# Reading a nanobody interface on a DUF6123 family protein

A tyrosine stands on one helix of the target, a DUF6123 family protein from Bacillaceae, offering a ring to lean on and a hydroxyl to bond with. Our binder is a nanobody modelled against it and the neighbouring helices and loops.

Target sequence: MHIDSTGNYIEFLSSKGIHLTENHIAFIYFGKKYTDSEEEVVNVAIETTLKVQVKFEGSYYIALLEAMKQAGVENYFEAKRFVQKNRIVPKTLHREKQPQNSI

Starting nanobody: QVQLVESGGGLVQAGGSLRLSCAASGSISSTLTVGWYRQAPGKQRELVATITSSGSTYYADSVKGRFTISRDNAKNTVYLQMNSLKPEDTAVYYCRHVLLQGGRLDSYWGQGTQVTVSS

Folding the sequences together gives this model.
Amino acid sequence: MHIDSTGNYIEFLSSKGIHLTENHIAFIYFGKKYTDSEEEVVNVAIETTLKVQVKFEGSYYIALLEAMKQAGVENYFEAKRFVQKNRIVPKTLHREKQPQNSI
Amino acid sequence: QVQLVESGGGLVQAGGSLRLSCAASGSISSTLTVGWYRQAPGKQRELVATITSSGSTYYADSVKGRFTISRDNAKNTVYLQMNSLKPEDTAVYYCRHVLLQGGRLDSYWGQGTQVTVSS
Repeated sequence: MHIDSTGNYIEFLSSKGIHLTENHIAFIYFGKKYTDSEEEVVNVAIETTLKVQVKFEGSYYIALLEAMKQAGVENYFEAKRFVQKNRIVPKTLHREKQPQNSI
Repeated sequence: QVQLVESGGGLVQAGGSLRLSCAASGSISSTLTVGWYRQAPGKQRELVATITSSGSTYYADSVKGRFTISRDNAKNTVYLQMNSLKPEDTAVYYCRHVLLQGGRLDSYWGQGTQVTVSS
């Protein structure tokens, strides 16, 4: 069974110690409106972003929603299949290439 | 592969304007989003603005009404127009592309461009 409401999913994350900021929540709902995505699809995008980025990261989340919309994803099971098929889950990633390192 | 080069940073007085550019080279036809981030010394990197492949835009509250993100697909370049600059905007600014490659979502970062806003 999966959580089909984005509001309930955000509350579930809070109960697990993952507290999204007001800015994160604003980005979540803007992305939902922009892509006209069902809440179940939004929840998979949030979940995947947290797994891959270790934190909520807005530009990754929106990119994932857009990719799923372009693929015609409309529900939870299609979203989970999309993520699995496209290897969008972590493979024990060490880290992204990031500009935080001074050269 | 994709390489990103930021430019357009510099020193500017408060109230002034700068336009940052992020030029991408390589195969970028599948870019889904481009984001501008900034990191001030001793602070965490934060998302400033993002633009999707269809042109929809997002802005952090701290920059709404002052910054505008835009894209020129013919030049493979994304811009950040920064108006009414404040000392709090002082940071290294980075662009990030998120794209679909070979069935995977990958991201690339630029090396950054310094913006310094003097009071």

Every structure and outcome here comes from computation, not measurement. Numbering runs sequentially along each chain, without an antibody scheme. Each mutant is made from the working design, the best nanobody so far, and compared with it.

## 1. T52Q + Y58D

In the binder's CDR2, Thr52 hydrogen-bonds to the target's Tyr34, and Tyr58 rests on its Phe27 and Phe30. What does T52Q + Y58D do to predicted affinity?

It lowers it. No reliable pose emerges, so new contacts are unknown. Lengthening a hydrogen-bonding side chain or putting a charge beside two rings could be responsible.

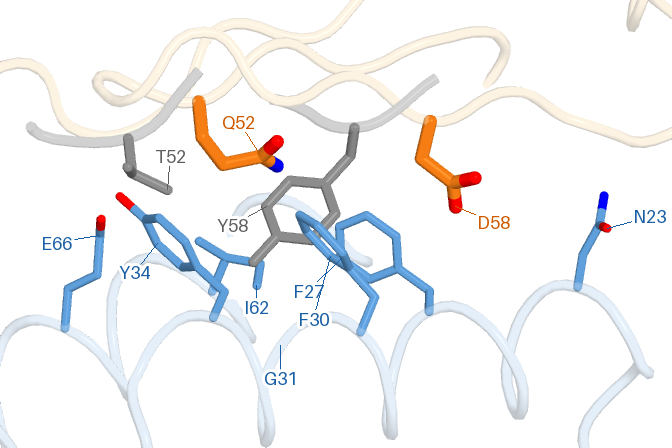
T52Q + Y58D near the target's Phe27, Phe30 and Tyr34, with old side chains gray, new ones orange and target residues blue. The close-ups each come from a single predicted structure, whose polar contacts are dashed; the text goes by what most predictions agree on, which may be fewer bonds.

## 2. L105V

The binder's Leu105, in CDR3, lies against the target's Tyr60 and Leu64. True or false: L105V is predicted to favor binding.

False; modelled binding is essentially unaffected. Valine reaches only Tyr60, suggesting the Leu64 contact is dispensable here. Leucine stays.

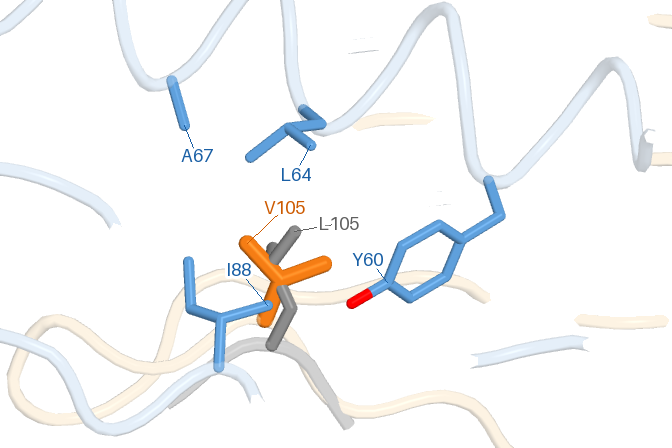
L105V beside the target's Tyr60 and Leu64.

## 3. T33E + R104H

The binder's Thr33, in CDR1, bonds to the target's Ser59 backbone and touches Ile62 and Ala63. Its Arg104 grazes the target's Asn86 and Arg87. Would T33E + R104H change predicted binding?

Yes, it weakens, and the pose becomes uncertain. A long, charged glutamate may suit threonine's partly nonpolar niche poorly, though histidine could contribute.

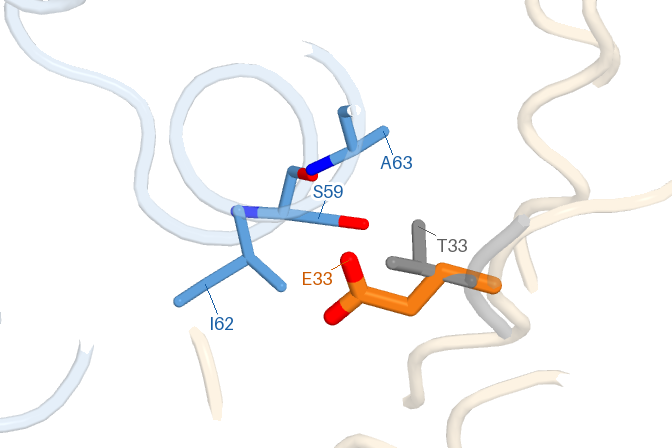
T33E near the target's Ser59, Ile62 and Ala63.

## 4. L105F

The binder's Leu105 still contacts the target's Tyr60 and Leu64. Does L105F raise predicted binding?

It does. Phenylalanine keeps both contacts and adds the target's Ala63, Ala67 and Ile88, probably covering this hydrophobic patch more fully. L105F joins the working design.

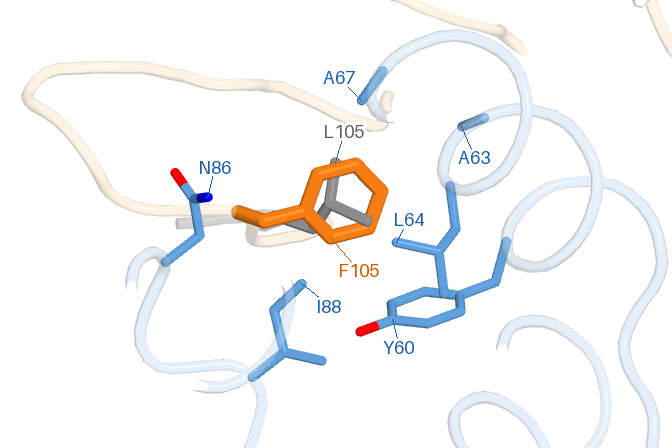
L105F among the target's Tyr60, Ala63, Leu64, Ala67 and Ile88.

## 5. T57D + G103Y

The binder's Thr57 brushes the target's Phe30, and its Gly103 brushes Lys85 and Asn86. What does T57D + G103Y do to modelled affinity?

It lowers it, leaving no dependable pose. Such faint starting contacts do not explain why, though replacing glycine might restrict CDR3's shape.

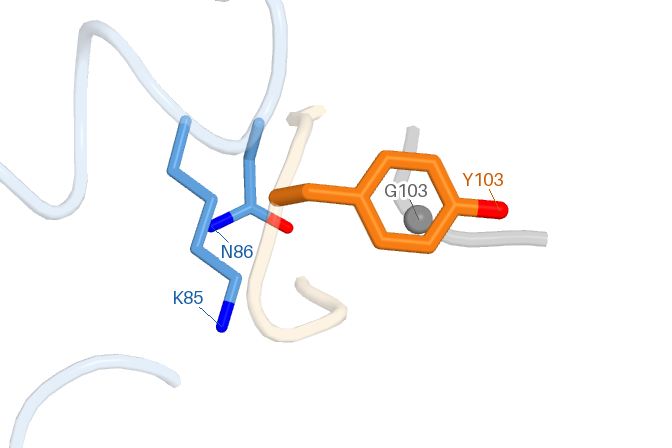
G103Y laid onto the earlier design's pose, near the target's Lys85 and Asn86.

## 6. S54R + Y58G

The binder's Ser54 now just skims the target's Glu66, while its Tyr58 rests on Phe27 and Phe30. True or false: S54R + Y58G is predicted to favor binding.

True, by a large margin. Arg54 lies along the target's Tyr34, hydrogen-bonding to both its side chain and backbone. Gly58 hardly meets the phenylalanines, but the binder's Thr50 gains contact with Phe27. Arginine's reach and the space glycine frees may both help. Both are kept.

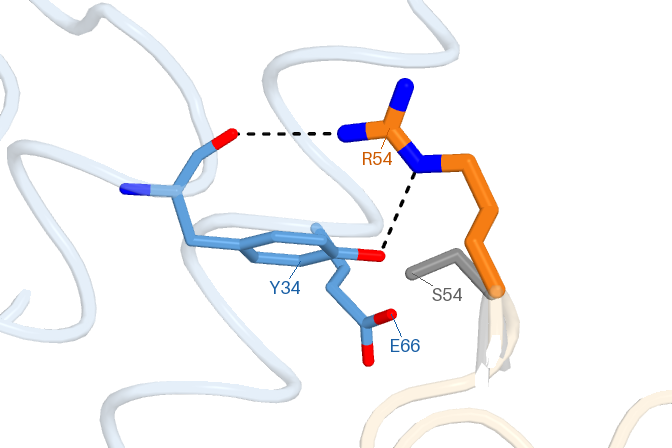
S54R beside the target's Tyr34 and Glu66.

## 7. L32A + G58R

The binder's Leu32, in CDR1, touches the target's Ala63, and its Gly58 scarcely reaches Phe27 and Phe30. Would L32A + G58R alter predicted binding?

Yes, it becomes much weaker. Ala32 has no lasting contact, while Arg58 presses on the target's Ala26, Phe27 and Phe30. Lost hydrophobic contact, or a bulky charge on a nonpolar surface, may be the cost.

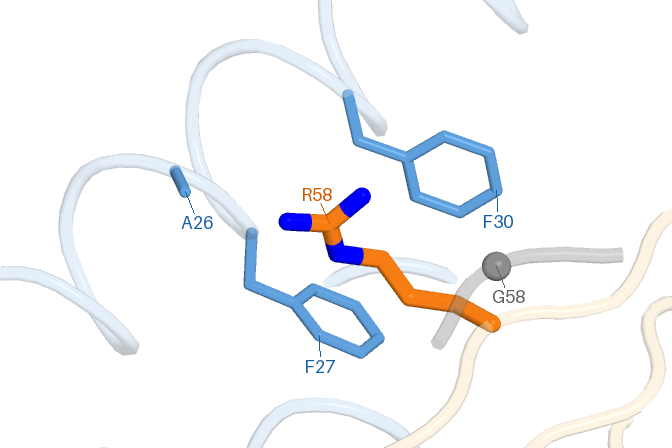
G58R against the target's Ala26, Phe27 and Phe30.

## 8. R96K + S107F

In the binder's CDR3, Arg96 hydrogen-bonds to the target's Gln53 and forms a salt bridge with Glu57. Both it and Ser107 touch the target's Tyr60. Does R96K + S107F raise predicted binding?

It doesn't; binding is about flat. Lysine preserves both polar links, which may explain the tolerance, and Phe107 meets Gln53 and Tyr60 without evident net gain. Neither is kept.

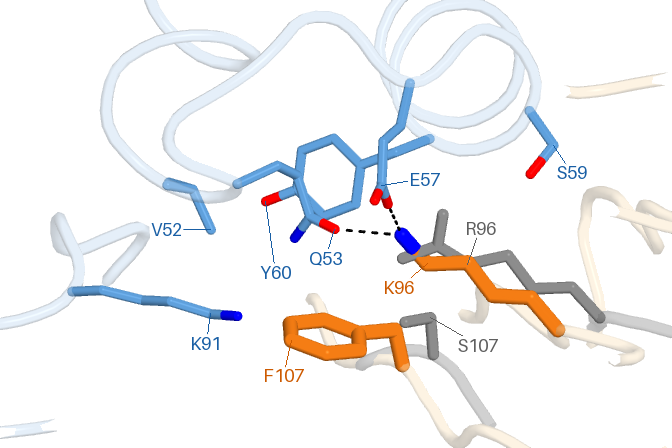
R96K + S107F near the target's Gln53, Glu57 and Tyr60.

## 9. G58T + S107T

The binder's Gly58 barely meets the target's Phe27 and Phe30, and its Ser107 sits against Tyr60. What does G58T + S107T do to computed affinity?

It lowers it sharply. Thr58 contacts both phenylalanines, while Thr107 only grazes Tyr60. A side chain at 58 may disturb how CDR2 settles, although the second substitution clouds that reading.

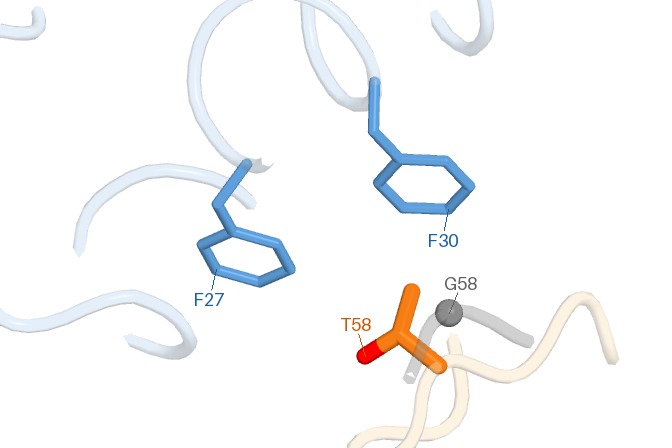
G58T beside the target's Phe27 and Phe30.

## 10. G58N + F105L

The binder's Gly58 skims the same two rings, and its Phe105 covers the target's patch from Tyr60 to Ile88. True or false: G58N + F105L is predicted to favor binding.

False; it is strongly disfavored. Asn58 touches both rings, and Leu105 loses the target's Ala63 and Ala67. Surrendering phenylalanine probably costs something, but every replacement of Gly58 so far accompanies a large drop.

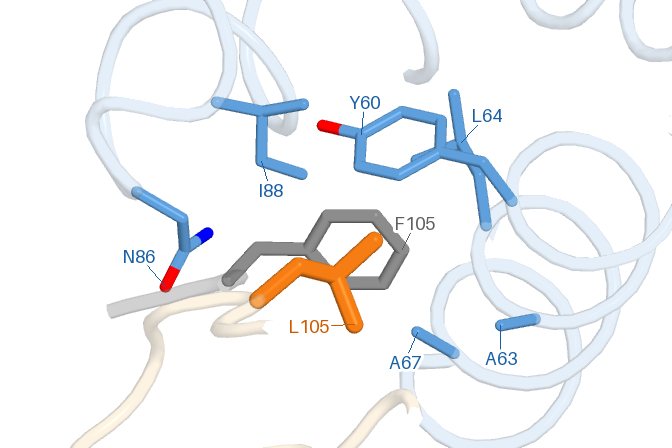
F105L near the target's Tyr60, Ala63, Leu64, Ala67 and Ile88.

## 11. L32F + R96W

The binder's Leu32 contacts the target's Ala63, and its Arg96 engages Gln53, Glu57 and Tyr60. Would L32F + R96W shift predicted binding?

Yes, to far weaker. Phe32 merely brushes the target's Glu66 and Gln70. Trp96 lies on Gln53 and Glu57 without the hydrogen bond or salt bridge, so bulk seems a poor substitute for charge, though either substitution may matter.

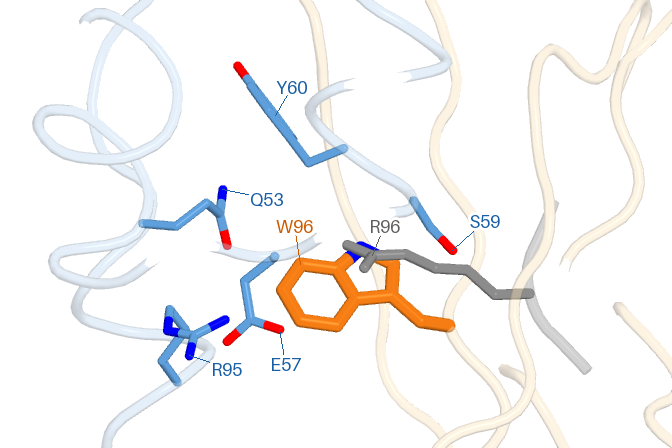
R96W beside the target's Gln53 and Glu57.

## 12. R54F

The binder's Arg54 lies along the target's Tyr34 and hydrogen-bonds to it. Does R54F raise predicted binding?

It doesn't; it lowers it. Phenylalanine leaves Tyr34 for the target's Gln70, and its side chain cannot donate hydrogen bonds. This lone substitution supports a contribution from arginine itself.

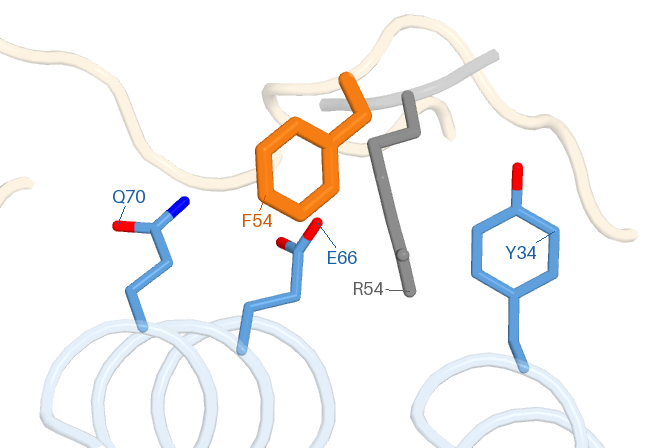
R54F near the target's Tyr34, Glu66 and Gln70.

## 13. V98D + F105L

In CDR3, the binder's Val98 touches the target's Tyr60 and Ala63, and its Phe105 spans the hydrophobic patch. What does V98D + F105L do to predicted affinity?

It raises it. Asp98 hydrogen-bonds to the target's Ser59 and the backbone of Tyr60, while Leu105 holds Tyr60, Ala63 and Leu64. Since phenylalanine earlier outperformed leucine, aspartate's bonds are the likelier cause, though it is never tested alone. Both enter the working design.

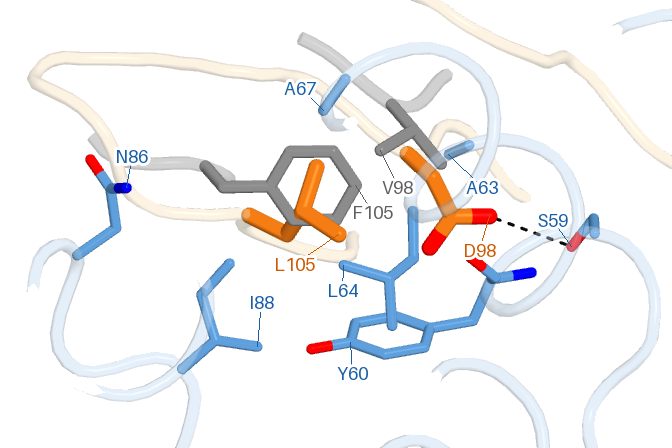
V98D + F105L near the target's Ser59, Tyr60, Ala63 and Leu64.

## 14. Y59R + L105G

The binder's Tyr59 grazes the target's Phe27, and its Leu105 contacts Tyr60, Ala63 and Leu64. True or false: Y59R + L105G is predicted to favor binding.

False; it is disfavored. Arg59 remains peripheral, and Gly105 makes no steady contact. Uncovering the hydrophobic patch is the more plausible cause.

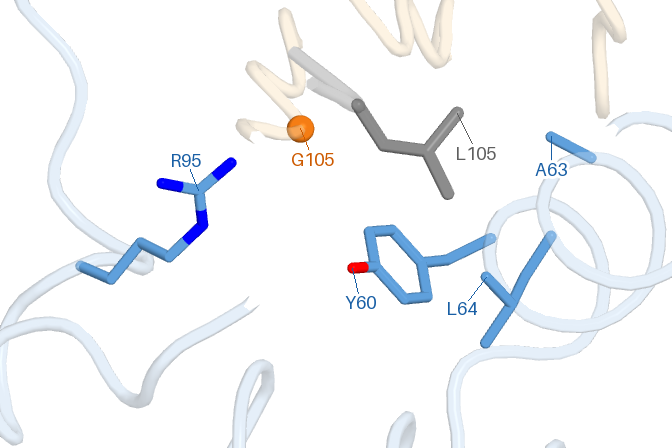
L105G near the target's Tyr60, Ala63 and Leu64.

## 15. L100I + R104N

The binder's Leu100 touches the target's Ala67, and its Arg104 sits near another positive charge, the target's Arg87. Would L100I + R104N change predicted binding?

No, essentially not. Ile100 loosens from Ala67, while Asn104 removes the like-charge pairing but makes only glancing contacts. The effects may be small or may cancel, and neither substitution is kept.

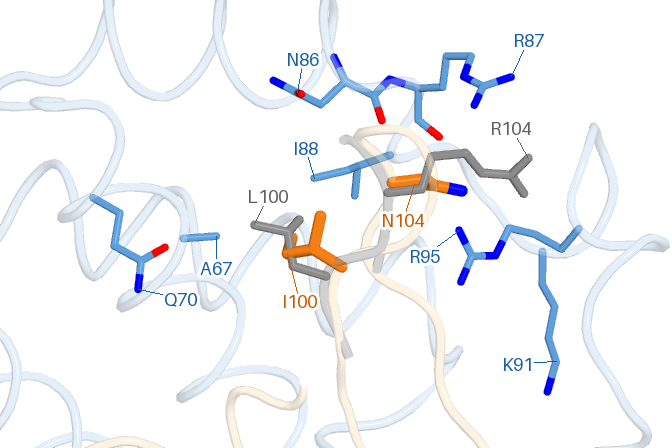
L100I + R104N near the target's Ala67, Asn86, Arg87 and Ile88.

## 16. R54D + S56F

The binder's Arg54 bonds to the target's Tyr34 and, in this working design, forms a salt bridge with Glu66. Its Ser56 also touches Tyr34. Does R54D + S56F raise predicted binding?

It doesn't; it lowers it. Both new residues contact Tyr34, and Asp54 retains a hydrogen bond, but the backbone bond and salt bridge vanish. Reversing the charge near Glu66 probably hurts, though Phe56 may share responsibility.

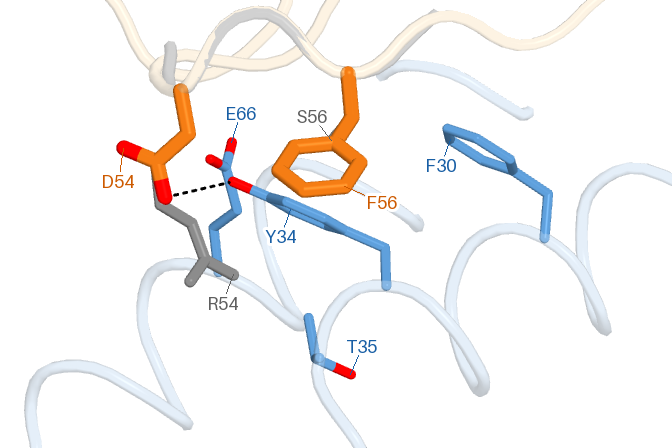
R54D + S56F beside the target's Tyr34 and Glu66.

## What the predictions favor

The best design overall is mutant 13, carrying S54R + Y58G + V98D, with leucine restored at 105. Its interface is confidently modelled, and its predicted binding is far better than the start's.

Final nanobody: QVQLVESGGGLVQAGGSLRLSCAASGSISSTLTVGWYRQAPGKQRELVATITSRGSTGYADSVKGRFTISRDNAKNTVYLQMNSLKPEDTAVYYCRHDLLQGGRLDSYWGQGTQVTVSS

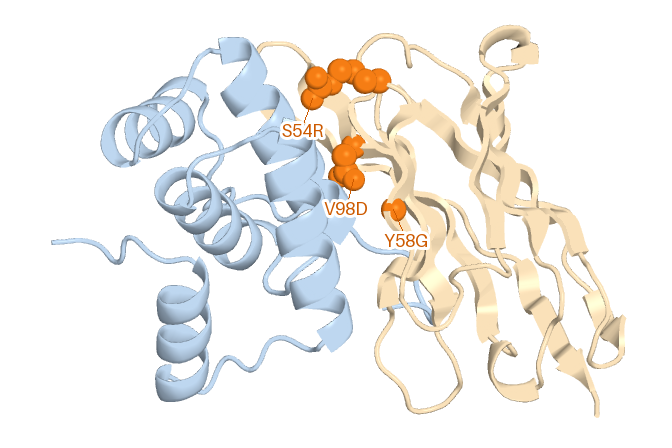
The whole final complex, with the target pale blue, the binder pale orange and side chains that differ from the start as orange spheres.

In CDR2, the predictions favor a long, positive hydrogen-bond donor at binder position 54, reaching the target's Tyr34 and Glu66. They also favor glycine at 58, with the binder's Thr50 and framework Leu47 covering the target's Phe27, although 58 is never changed alone.

In CDR3, they favor a positive residue at 96 facing the target's Gln53 and Glu57, aspartate at 98 bonding to Ser59 and Tyr60, and a hydrophobic side chain at 105 over Tyr60 and Leu64. The binder's Leu32 and Thr33 hold the same helix around the target's Ala63, and mutants changing either fare worse.

The substitutions to avoid, mostly judged from pairs, are phenylalanine or aspartate at 54, a side chain restored at 58, tryptophan at 96 and glycine at 105. Added contact alone does not ensure better predicted binding.